# Tuning a minibinder against an Rrf2 family regulator

The surface covered by the binder is a largely hydrophobic stretch of helix, edged with charged side chains and flanked by loops. It belongs to an Rrf2 family transcriptional regulator from a Planctomycetota bacterium. Every structure and outcome described here is a computed prediction, untested by experiment.

Target sequence: MSNGLFPQTVEYALRLMAHLAVAGRNGSLPSQDLAEATDIPLAYVSKVLRKLVVAGLLESQRGHGGGFRLAKSPSRISFAAIMEAVGYEPEPRACAFGQERCDSENPCLLHPAYAALKERFADWARNTTLTDVRRGTSGRYIL

Starting minibinder, 81 residues: MSRAERRLEAMRSLVRRLEEAVRRGDGESVKYLYAMILFLANEIIRILAEMPRSEAREHAEELTELFDRAIRLEEEARAAQ

Here is the predicted structure of the unmutated complex.
């Protein structure tokens, strides 16, 4: 169970998409290669890739030697779109401890940091595309 | 050193690097470092949420201060563009 802002599925989706934007622009990559490159368990990779295909962010190719590739230009894929594809819905009043009564009037210990993180991550995700990852990402990546 | 302490040490380092990148006008590094700070803050929140509140208090206060600093630095960098 995750007590932070992002479920593990969101983090894995962003990592997979960032890798595809860098390594897989003109070709597809099999799920096993993606799992190895991102250090994500293969079963989990397969689940996330399916959601990304259903959302229209990835294309799958069948058969021997198949794989996954971006369905759109990296400049047209925001991080927010990726998060939405895997079902991320920020809760304005949800707290890090998962309590509904924790808000600015009744803050828990983590409320100030958690509230700031939610707002800033949402803004960053809307304004960041896979093109931003591709620039200067050789040996450096967001995730 | 605890896991929380190690992660906060990493956060201090990232914020210092962010400050340096902002000062030299390195927008690419600012984007990269700010993203790392967002994800590290999430990790620290997860760690602190799993420990007793009395143990987490000083760590949570430091995280808040570091993250507020990072937000202001990123805003300063955007305003300079």
């Amino acid at each position: 169970m995750s007590n932070g802002l992002f479920p593990q599925t969101v983090e894995y989706a962003l990592r997979l998409m960032a890798h595809l934007a860098v390594a897989g622009r003109n070709g597809s990559l099999p799920s096993q290669d993606l799992a190895e490159a991102t250090d994500i368990p293969l079963a989990y990779v397969s689940k996330v890739l399916r959601k990304l295909v259903v959302a229209g962010l990835l294309e799958s190719q069948r058969g021997h030697g198949g794989g996954f590739r971006l369905a759109k230009s990296p400049s047209r894929i925001s991080f927010a779109a990726i998060m939405e594809a895997v079902g991320y819905e920020p809760e304005p009043r949800a707290c890090a401890f998962g309590q509904e009564r924790c808000d600015s009037e009744n803050p828990c210990l983590l409320h100030p940091a958690y509230a700031a993180l939610k707002e800033r991550f949402a803004d960053w995700a809307r304004n960041t595309t896979l093109t931003d990852v591709r620039r200067g990402t050789s040996g450096r990546y967001i995730l | 050193m605890s896991r929380a302490e190690r992660r906060l040490e990493a956060m201090r380092s990232l914020v210092r690097r962010l400050e340096e990148a902002v000062r030299r006008g390195d927008g690419e590094s600012v984007k990269y470092l700010y993203a790392m700070i967002l994800f590290l803050a999430n990790e620290i929140i997860r760690i602190l949420a799993e420990m007793p509140r009395s143990e987490a208090r000083e760590h949570a206060e430091e995280l808040t201060e570091l993250f507020d600093r990072a937000i202001r630095l990123e805003e300063e960098a955007r305003a300079a563009q």

The binder lays its second and third helices across target residues Leu109 to Trp124. Below, residues numbered 28 to 78 are the binder's, and all others are the target's. Each trial modifies the current lead, initially the starting design, and its changes are carried forward only if it outperforms that lead.

## Trial 1: Y34F + A35D + L38A + R53H

In the binder's second helix, Leu38 rests against target Leu117, Phe121 and Trp124, and Ala35 against Trp124. Tyr34 and Arg53 make only glancing contacts. The variant underperforms badly in silico, with no reliable bound pose. Shortening the leucine while placing a charge beside the tryptophan probably spoils the hydrophobic packing.

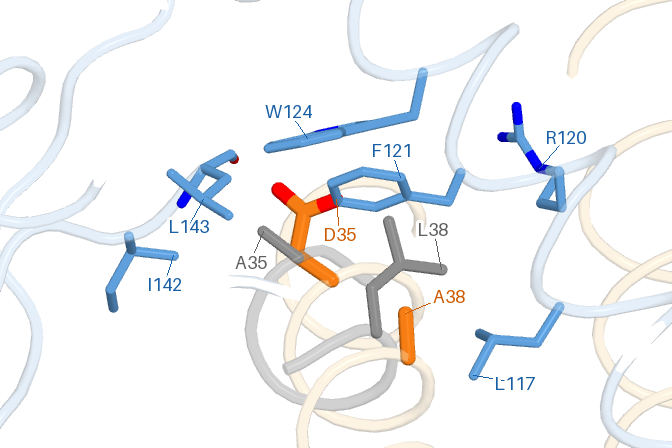
L38A and A35D near target Leu117, Phe121 and Trp124, with old side chains gray, new ones orange and target residues blue. In every panel, a dashed line is a polar contact in that particular model; the text goes by what most predictions agree on, which may be fewer bonds.

## Trial 2: K31R + L38F + F39K + R53L

Beside Leu38, binder Phe39 sits among target Phe6, Phe121, Trp124 and Leu143. Lys31 forms a salt bridge with Asp132, and Arg53 grazes Leu109. The predicted effect is strongly negative, and the binder cannot be placed with confidence. Lysine may suit these nonpolar neighbors poorly, or a ring at 38 may crowd them.

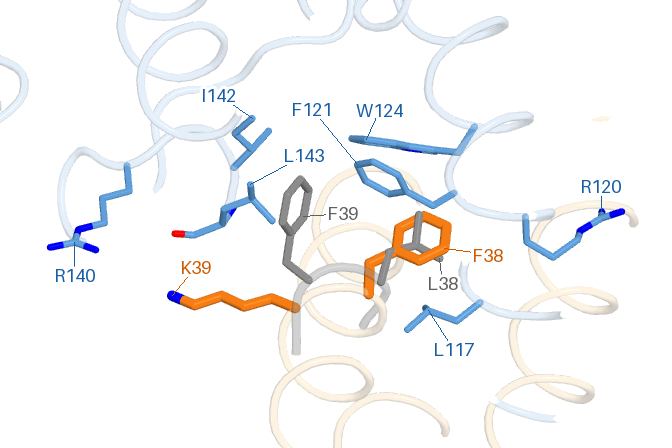
L38F and F39K beside target Leu117, Phe121 and Trp124.

## Trial 3: Y32Q + R46N + R57L + I71E

Binder Arg46 touches target Gly4, Arg57 touches Leu109, and Ile71 lies along Arg120, while Tyr32 skims Ile142. This combination underperforms by a wide margin in silico. Glu71 gains a salt bridge to Arg120, but the binder shifts and Leu38 and Asn42 leave Leu117. The new charge pair apparently cannot repay the lost packing.

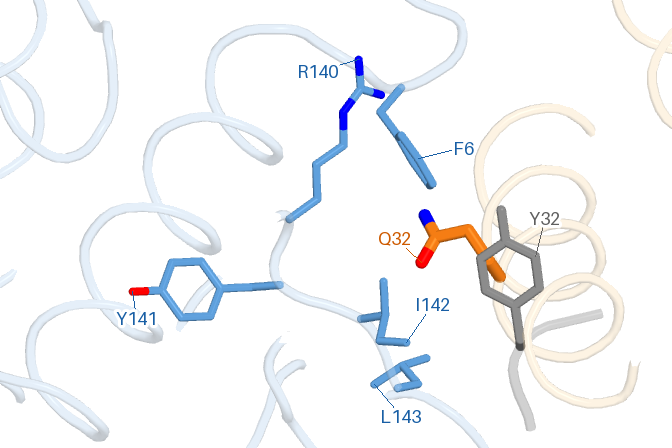
Y32Q near target Phe6, Ile142 and Leu143.

## Trial 4: Y32N + N42L + F67I + E75F

Binder Asn42 hydrogen bonds to the backbone of target Leu5, Phe67 covers Ala116 and Leu117, and Glu75 pairs with Arg120. Tyr32 is peripheral. The predicted effect is neutral, so the current lead stays. In a shifted pose, Leu42 meets Pro90, Leu117 and Phe121, and Asn32 bonds to the Leu143 backbone. These gains may offset losses such as the salt bridge at 75.

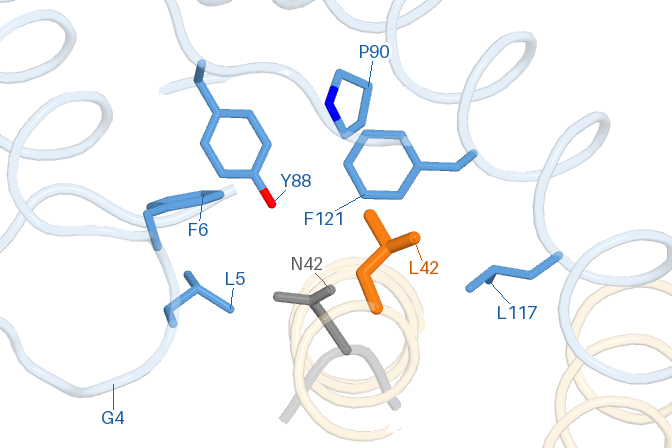
N42L among target Leu5, Pro90, Leu117 and Phe121.

## Trial 5: Y34R + A35L + T64K + I71F

Binder Ala35 contacts target Trp124 and Ile71 contacts Arg120. Tyr34 brushes both, and Thr64 brushes Pro112. In silico, the variant underperforms severely. Leu35 and Phe71 keep the same partners, but Leu38 loses Leu117 and Glu75 loses Arg120. The added bulk and positive charge may disturb neighboring interactions.

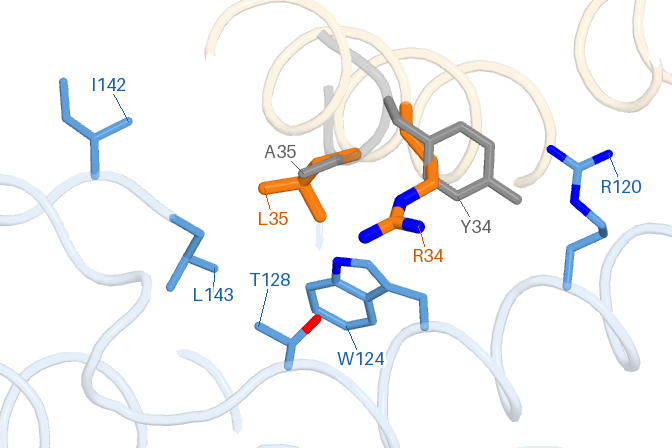
A35L and Y34R beside target Arg120 and Trp124.

## Trial 6: F39Q + N42H + R53E + E75D

Binder Phe39 occupies the target's aromatic cluster, Asn42 bonds to Leu5, Arg53 grazes Leu109 and Glu75 pairs with Arg120. The variant outperforms the start in silico and becomes the current lead.

His42 lies against Leu5 and Leu117, Glu53 settles onto Leu109, and Asp75 keeps the salt bridge. Binder Glu28 also gains one with Arg135. Gln39 hardly reaches the target, so a ring there seems dispensable, although no single change can be credited.

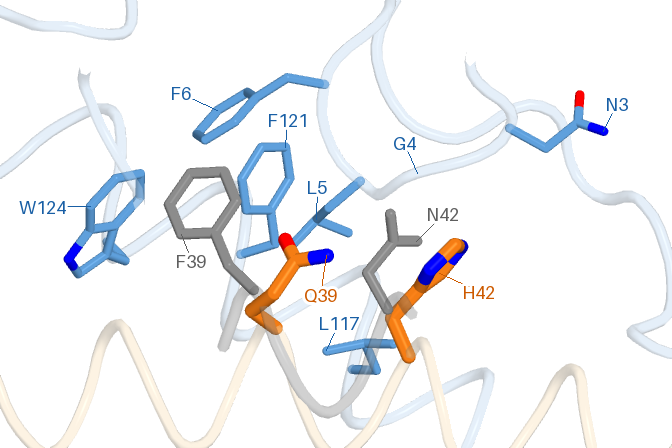
N42H and F39Q near target Leu5, Phe6 and Leu117.

## Trial 7: A49F + A60M + D75E + R78H

Binder Ala49 and Ala60 fit against target Phe97 and Leu109, while Asp75 and Arg78 pair with Arg120 and Asp123. The predicted effect is sharply negative, and no dependable pose emerges. The alanines may mark places where the proteins approach too closely for large side chains.

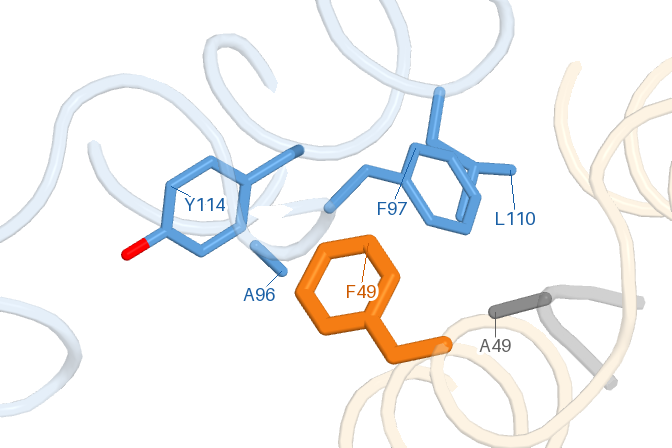
A49F beside target Ala96, Phe97 and Leu110.

## Trial 8: L38D + R46K + L48N + R78E

Binder Leu38 covers target Leu117 and Trp124, and Leu48 covers Leu110. Arg46 bonds to the Asn3 backbone, and Arg78 pairs with Asp123. The design greatly underperforms in silico, leaving its placement uncertain. Likely causes are the loss of both leucines to polar residues and a negative charge facing Asp123.

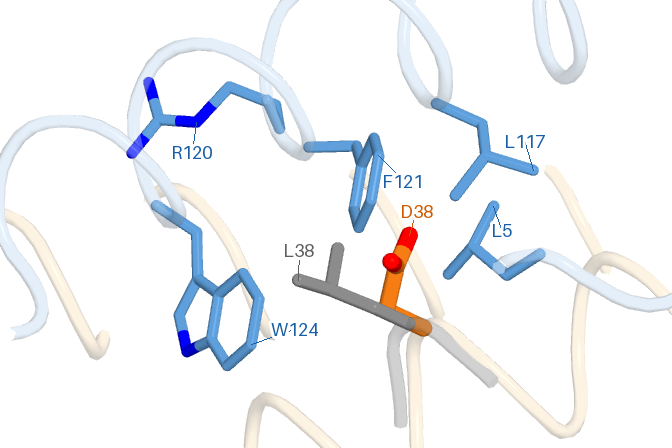
L38D, overlaid on the earlier pose, near target Leu117, Phe121 and Trp124.

## Trial 9: K31R + E53Q + A56M + A60Q

Binder Lys31 pairs with target Asp132, while Glu53, Ala60 and, more loosely, Ala56 surround Leu109. A large negative effect is predicted. Arg31 keeps the salt bridge and Met56 and Gln60 reach Leu110, but the binder moves and Glu28 loses Arg135. Longer side chains may be levering it out of position.

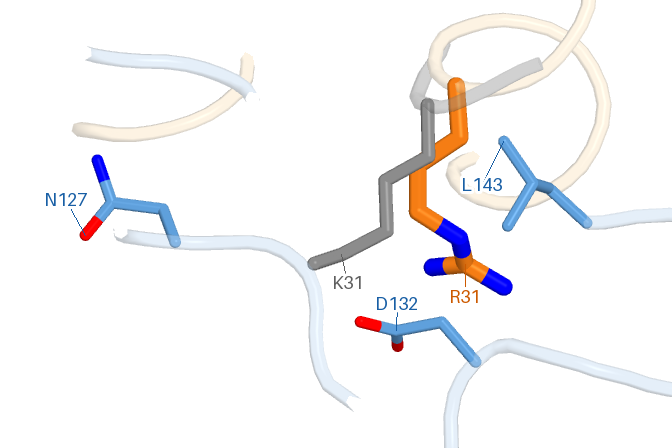
K31R near target Asn127 and Asp132.

## Trial 10: Y34Q + M36A + I45V + A49L

Binder Ile45 nestles against target Ala113 and Tyr114, and Ala49 against Phe97. Tyr34 hydrogen bonds to Arg120, and Met36 has no lasting partner. The variant heavily underperforms the current lead in silico. Val45 makes only faint contact, whereas Leu49 spreads over Ala96, Phe97 and Leu110. Moving bulk from 45 to 49 plausibly worsens the fit.

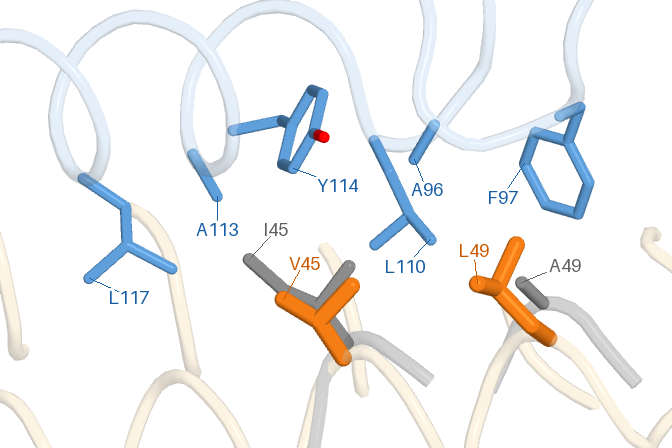
I45V and A49L among target Phe97, Leu110, Ala113 and Tyr114.

## Trial 11: L38K + I45V + E53L + A56V

Binder Leu38 and Ile45 lie on the target's hydrophobic helix, with Glu53 and Ala56 by Leu109. The predicted effect is strongly negative, with no trustworthy pose. Burying lysine beside Leu117 is probably costly. Small, aromatic, acidic and basic replacements for Leu38 have all accompanied this result, though always alongside other changes.

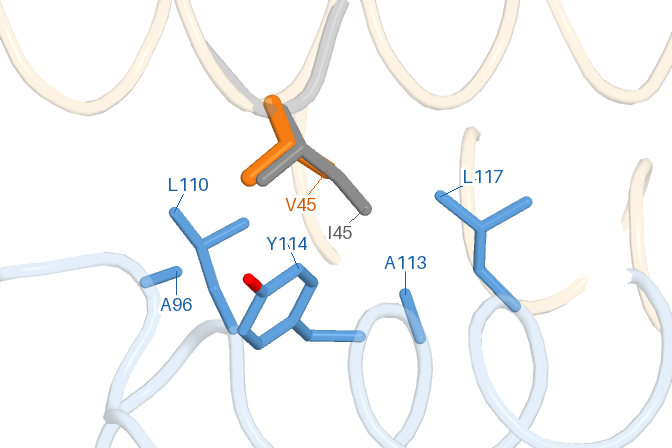
I45V, overlaid on the earlier pose, near target Ala113 and Tyr114.

## Trial 12: Y34H + A35I + R46P + F67Y

Binder Tyr34 and Ala35 touch target Trp124, Arg46 bonds to Asn3, and Phe67 covers Ala116 and Leu117. This design underperforms by a long way in silico. Ile35 adds Leu143 and Tyr67 adds Arg120, but Leu38 loses Trp124 and Pro46 holds no contact. Proline lacks a backbone hydrogen bond donor and may distort the second helix.

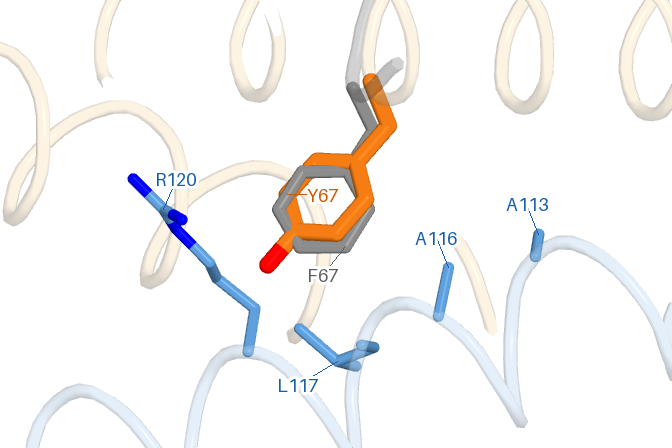
F67Y beside target Ala116, Leu117 and Arg120.

## Trial 13: Y32M + Y34H + Q39F + E74Q

Binder Tyr34 and Glu74 both engage target Arg120, while Tyr32 and Gln39 touch the target only lightly. The predicted effect is negative. Phe39 returns to the aromatic cluster, but His34 disengages and Gln74 offers a hydrogen bond in place of a salt bridge. Losses around Arg120 may outweigh the restored ring.

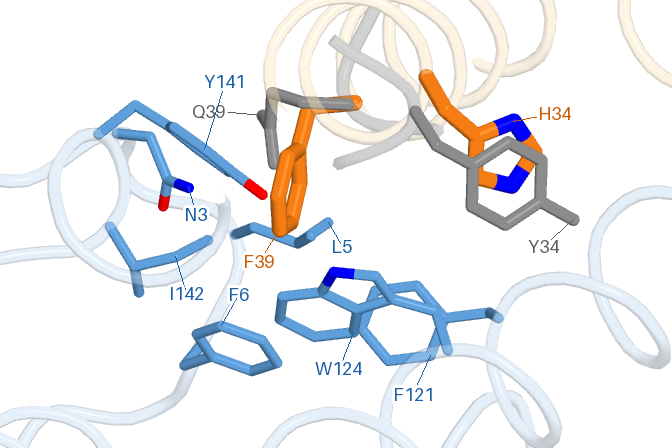
Q39F and Y34H near target Phe6, Phe121 and Trp124.

## Trial 14: I45S + A49R + E53Q + D75E

Binder Ile45 meets target Ala113 and Tyr114, Ala49 meets Phe97, Glu53 meets Leu109, and Asp75 pairs with Arg120. In silico the variant underperforms drastically and yields no convincing complex. Serine and arginine probably leave a gap and a charge where the target presents nonpolar surface.

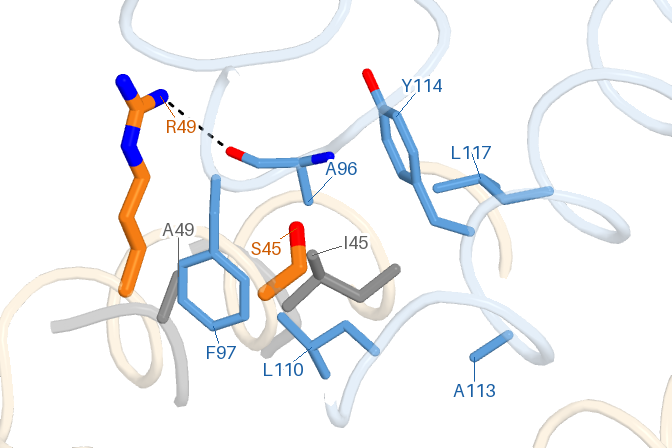
I45S and A49R near target Phe97, Ala113 and Tyr114.

## Trial 15: Y32D + A41M + I45F + L48M

Binder Ile45 rests on target Ala113 and Tyr114, and Leu48 on Leu110. Ala41 just reaches Leu117, and Tyr32 skims Arg135. The variant underperforms in silico. Met41 and Phe45 both engage Leu117 and Met48 retains Leu110, yet Tyr34 loses its hydrogen bond to Arg120. Extra central bulk may loosen contacts farther along the helix.

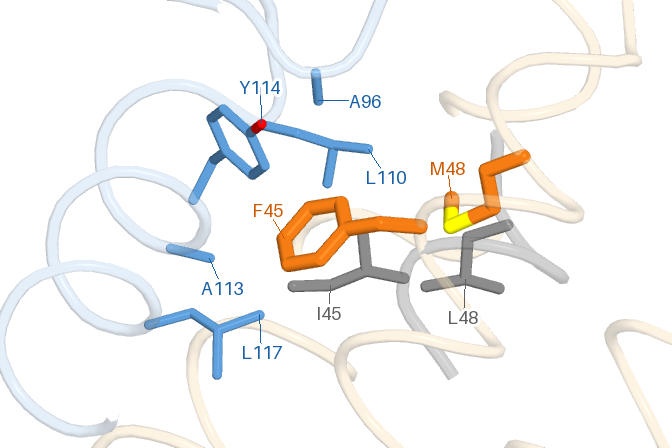
I45F and L48M among target Leu110, Tyr114 and Leu117.

## Trial 16: Q39Y + E53D + R57E + R78M

Binder Gln39 grazes target Leu5, Glu53 and Arg57 flank Leu109, and Arg78 pairs with Asp123. The predicted effect is large and negative. Tyr39 lies against Gly4 and Leu5 in an altered pose, Asp53 scarcely reaches Leu109, and Met78 has no partner. Losing the Asp123 salt bridge likely contributes.

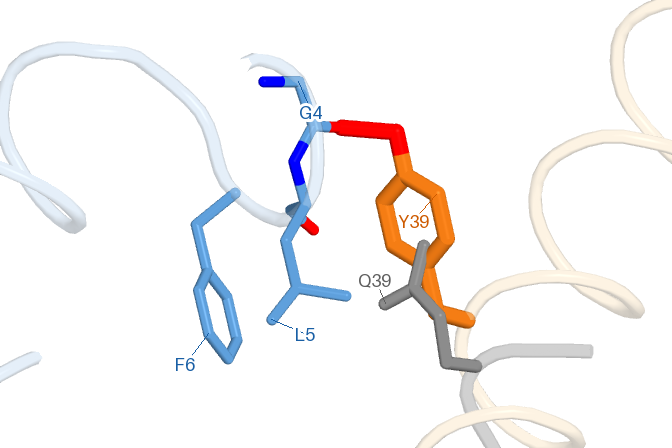
Q39Y beside target Gly4, Leu5 and Phe6.

## Trial 17: Y34W + A35F + A41V + D68E

Binder Tyr34 contacts target Arg120 and Trp124, Ala35 touches Trp124, and Ala41 just reaches Leu117. Asp68 has no regular partner. The predicted effect is positive, and this variant becomes the current lead.

Phe35 reaches Phe6, Trp124 and Leu143, much of the surface that Phe39 originally covered. Trp34 lies against Arg120, Val41 meets Leu117, and Glu68 remains unengaged. Better hydrophobic filling is a plausible shared explanation. Size alone may not suffice, since variants carrying Leu35, Ile35 or Met41 underperform.

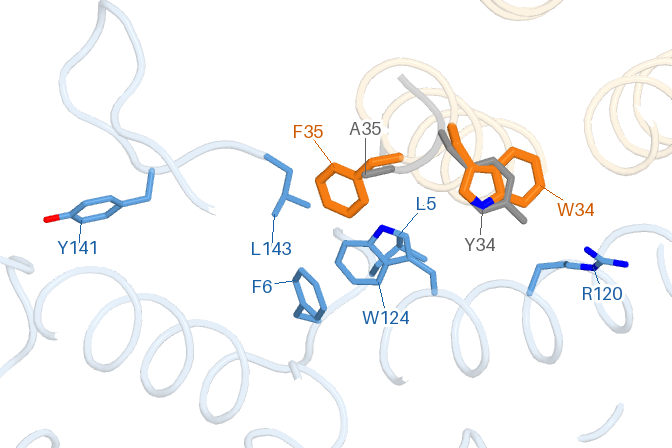
A35F and Y34W among target Phe6, Arg120, Trp124 and Leu143.

## Trial 18: W34F + Q39R + H42S + R57Q

Binder His42 now spans target Gly4, Leu5 and Leu117. Trp34 touches Arg120, Gln39 touches Leu5, and Arg57 touches Leu109. The variant underperforms the current lead in silico. Phe34 and Arg39 keep those partners, but Ser42 retains only Leu5 and Gln57 nearly loses Leu109. The shorter side chains probably leave the interface less well filled.

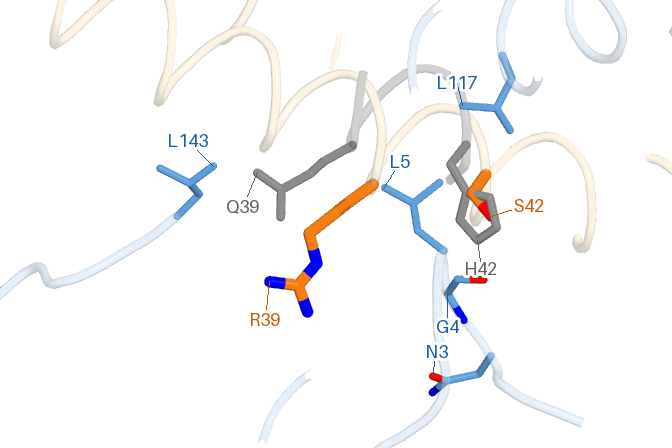
H42S and Q39R near target Gly4, Leu5 and Leu117.

## The resulting design

The best design comes from trial 17 and carries Y34W + A35F + F39Q + A41V + N42H + R53E + D68E + E75D. It far outperforms the start in silico, with a confidently predicted interface.

Final sequence: MSRAERRLEAMRSLVRRLEEAVRRGDGESVKYLWFMILQLVHEIIRILAEMPESEAREHAEELTELFERAIRLEDEARAAQ

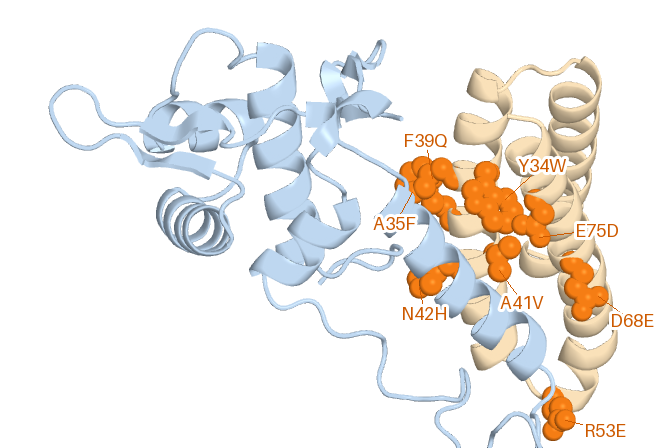
The final complex, with the target pale blue, the binder pale orange and side chains that differ from the start as orange spheres.

## What this target wants from a binder

The predictions favor a closely fitted hydrophobic strip along the target helix, although preferences at single positions are inferred from grouped changes. Binder Leu38 appears central, covering target Leu117 and Trp124, with Val41 and Phe67 also on Leu117. Ile45 and Leu48 extend the strip over Tyr114, Ala113 and Leu110. At one end, aromatic side chains at binder positions 34 and 35 suit Arg120 and the Trp124 cluster. At the other, alanines at 49 and 60 suit the close approach to Phe97 and Leu109. Gln39 and His42 together are favored beside target Leu5.

Around this strip, the predictions favor complementary charges: binder Lys31 with target Asp132, Glu74 and Asp75 with Arg120, and Arg78 with Asp123. They disfavor designs that replace Leu38 or Ile45, enlarge Ala49 or Ala60, put charge into the hydrophobic strip, or place proline within the second helix. New contacts seem to help only when they leave the central packing intact.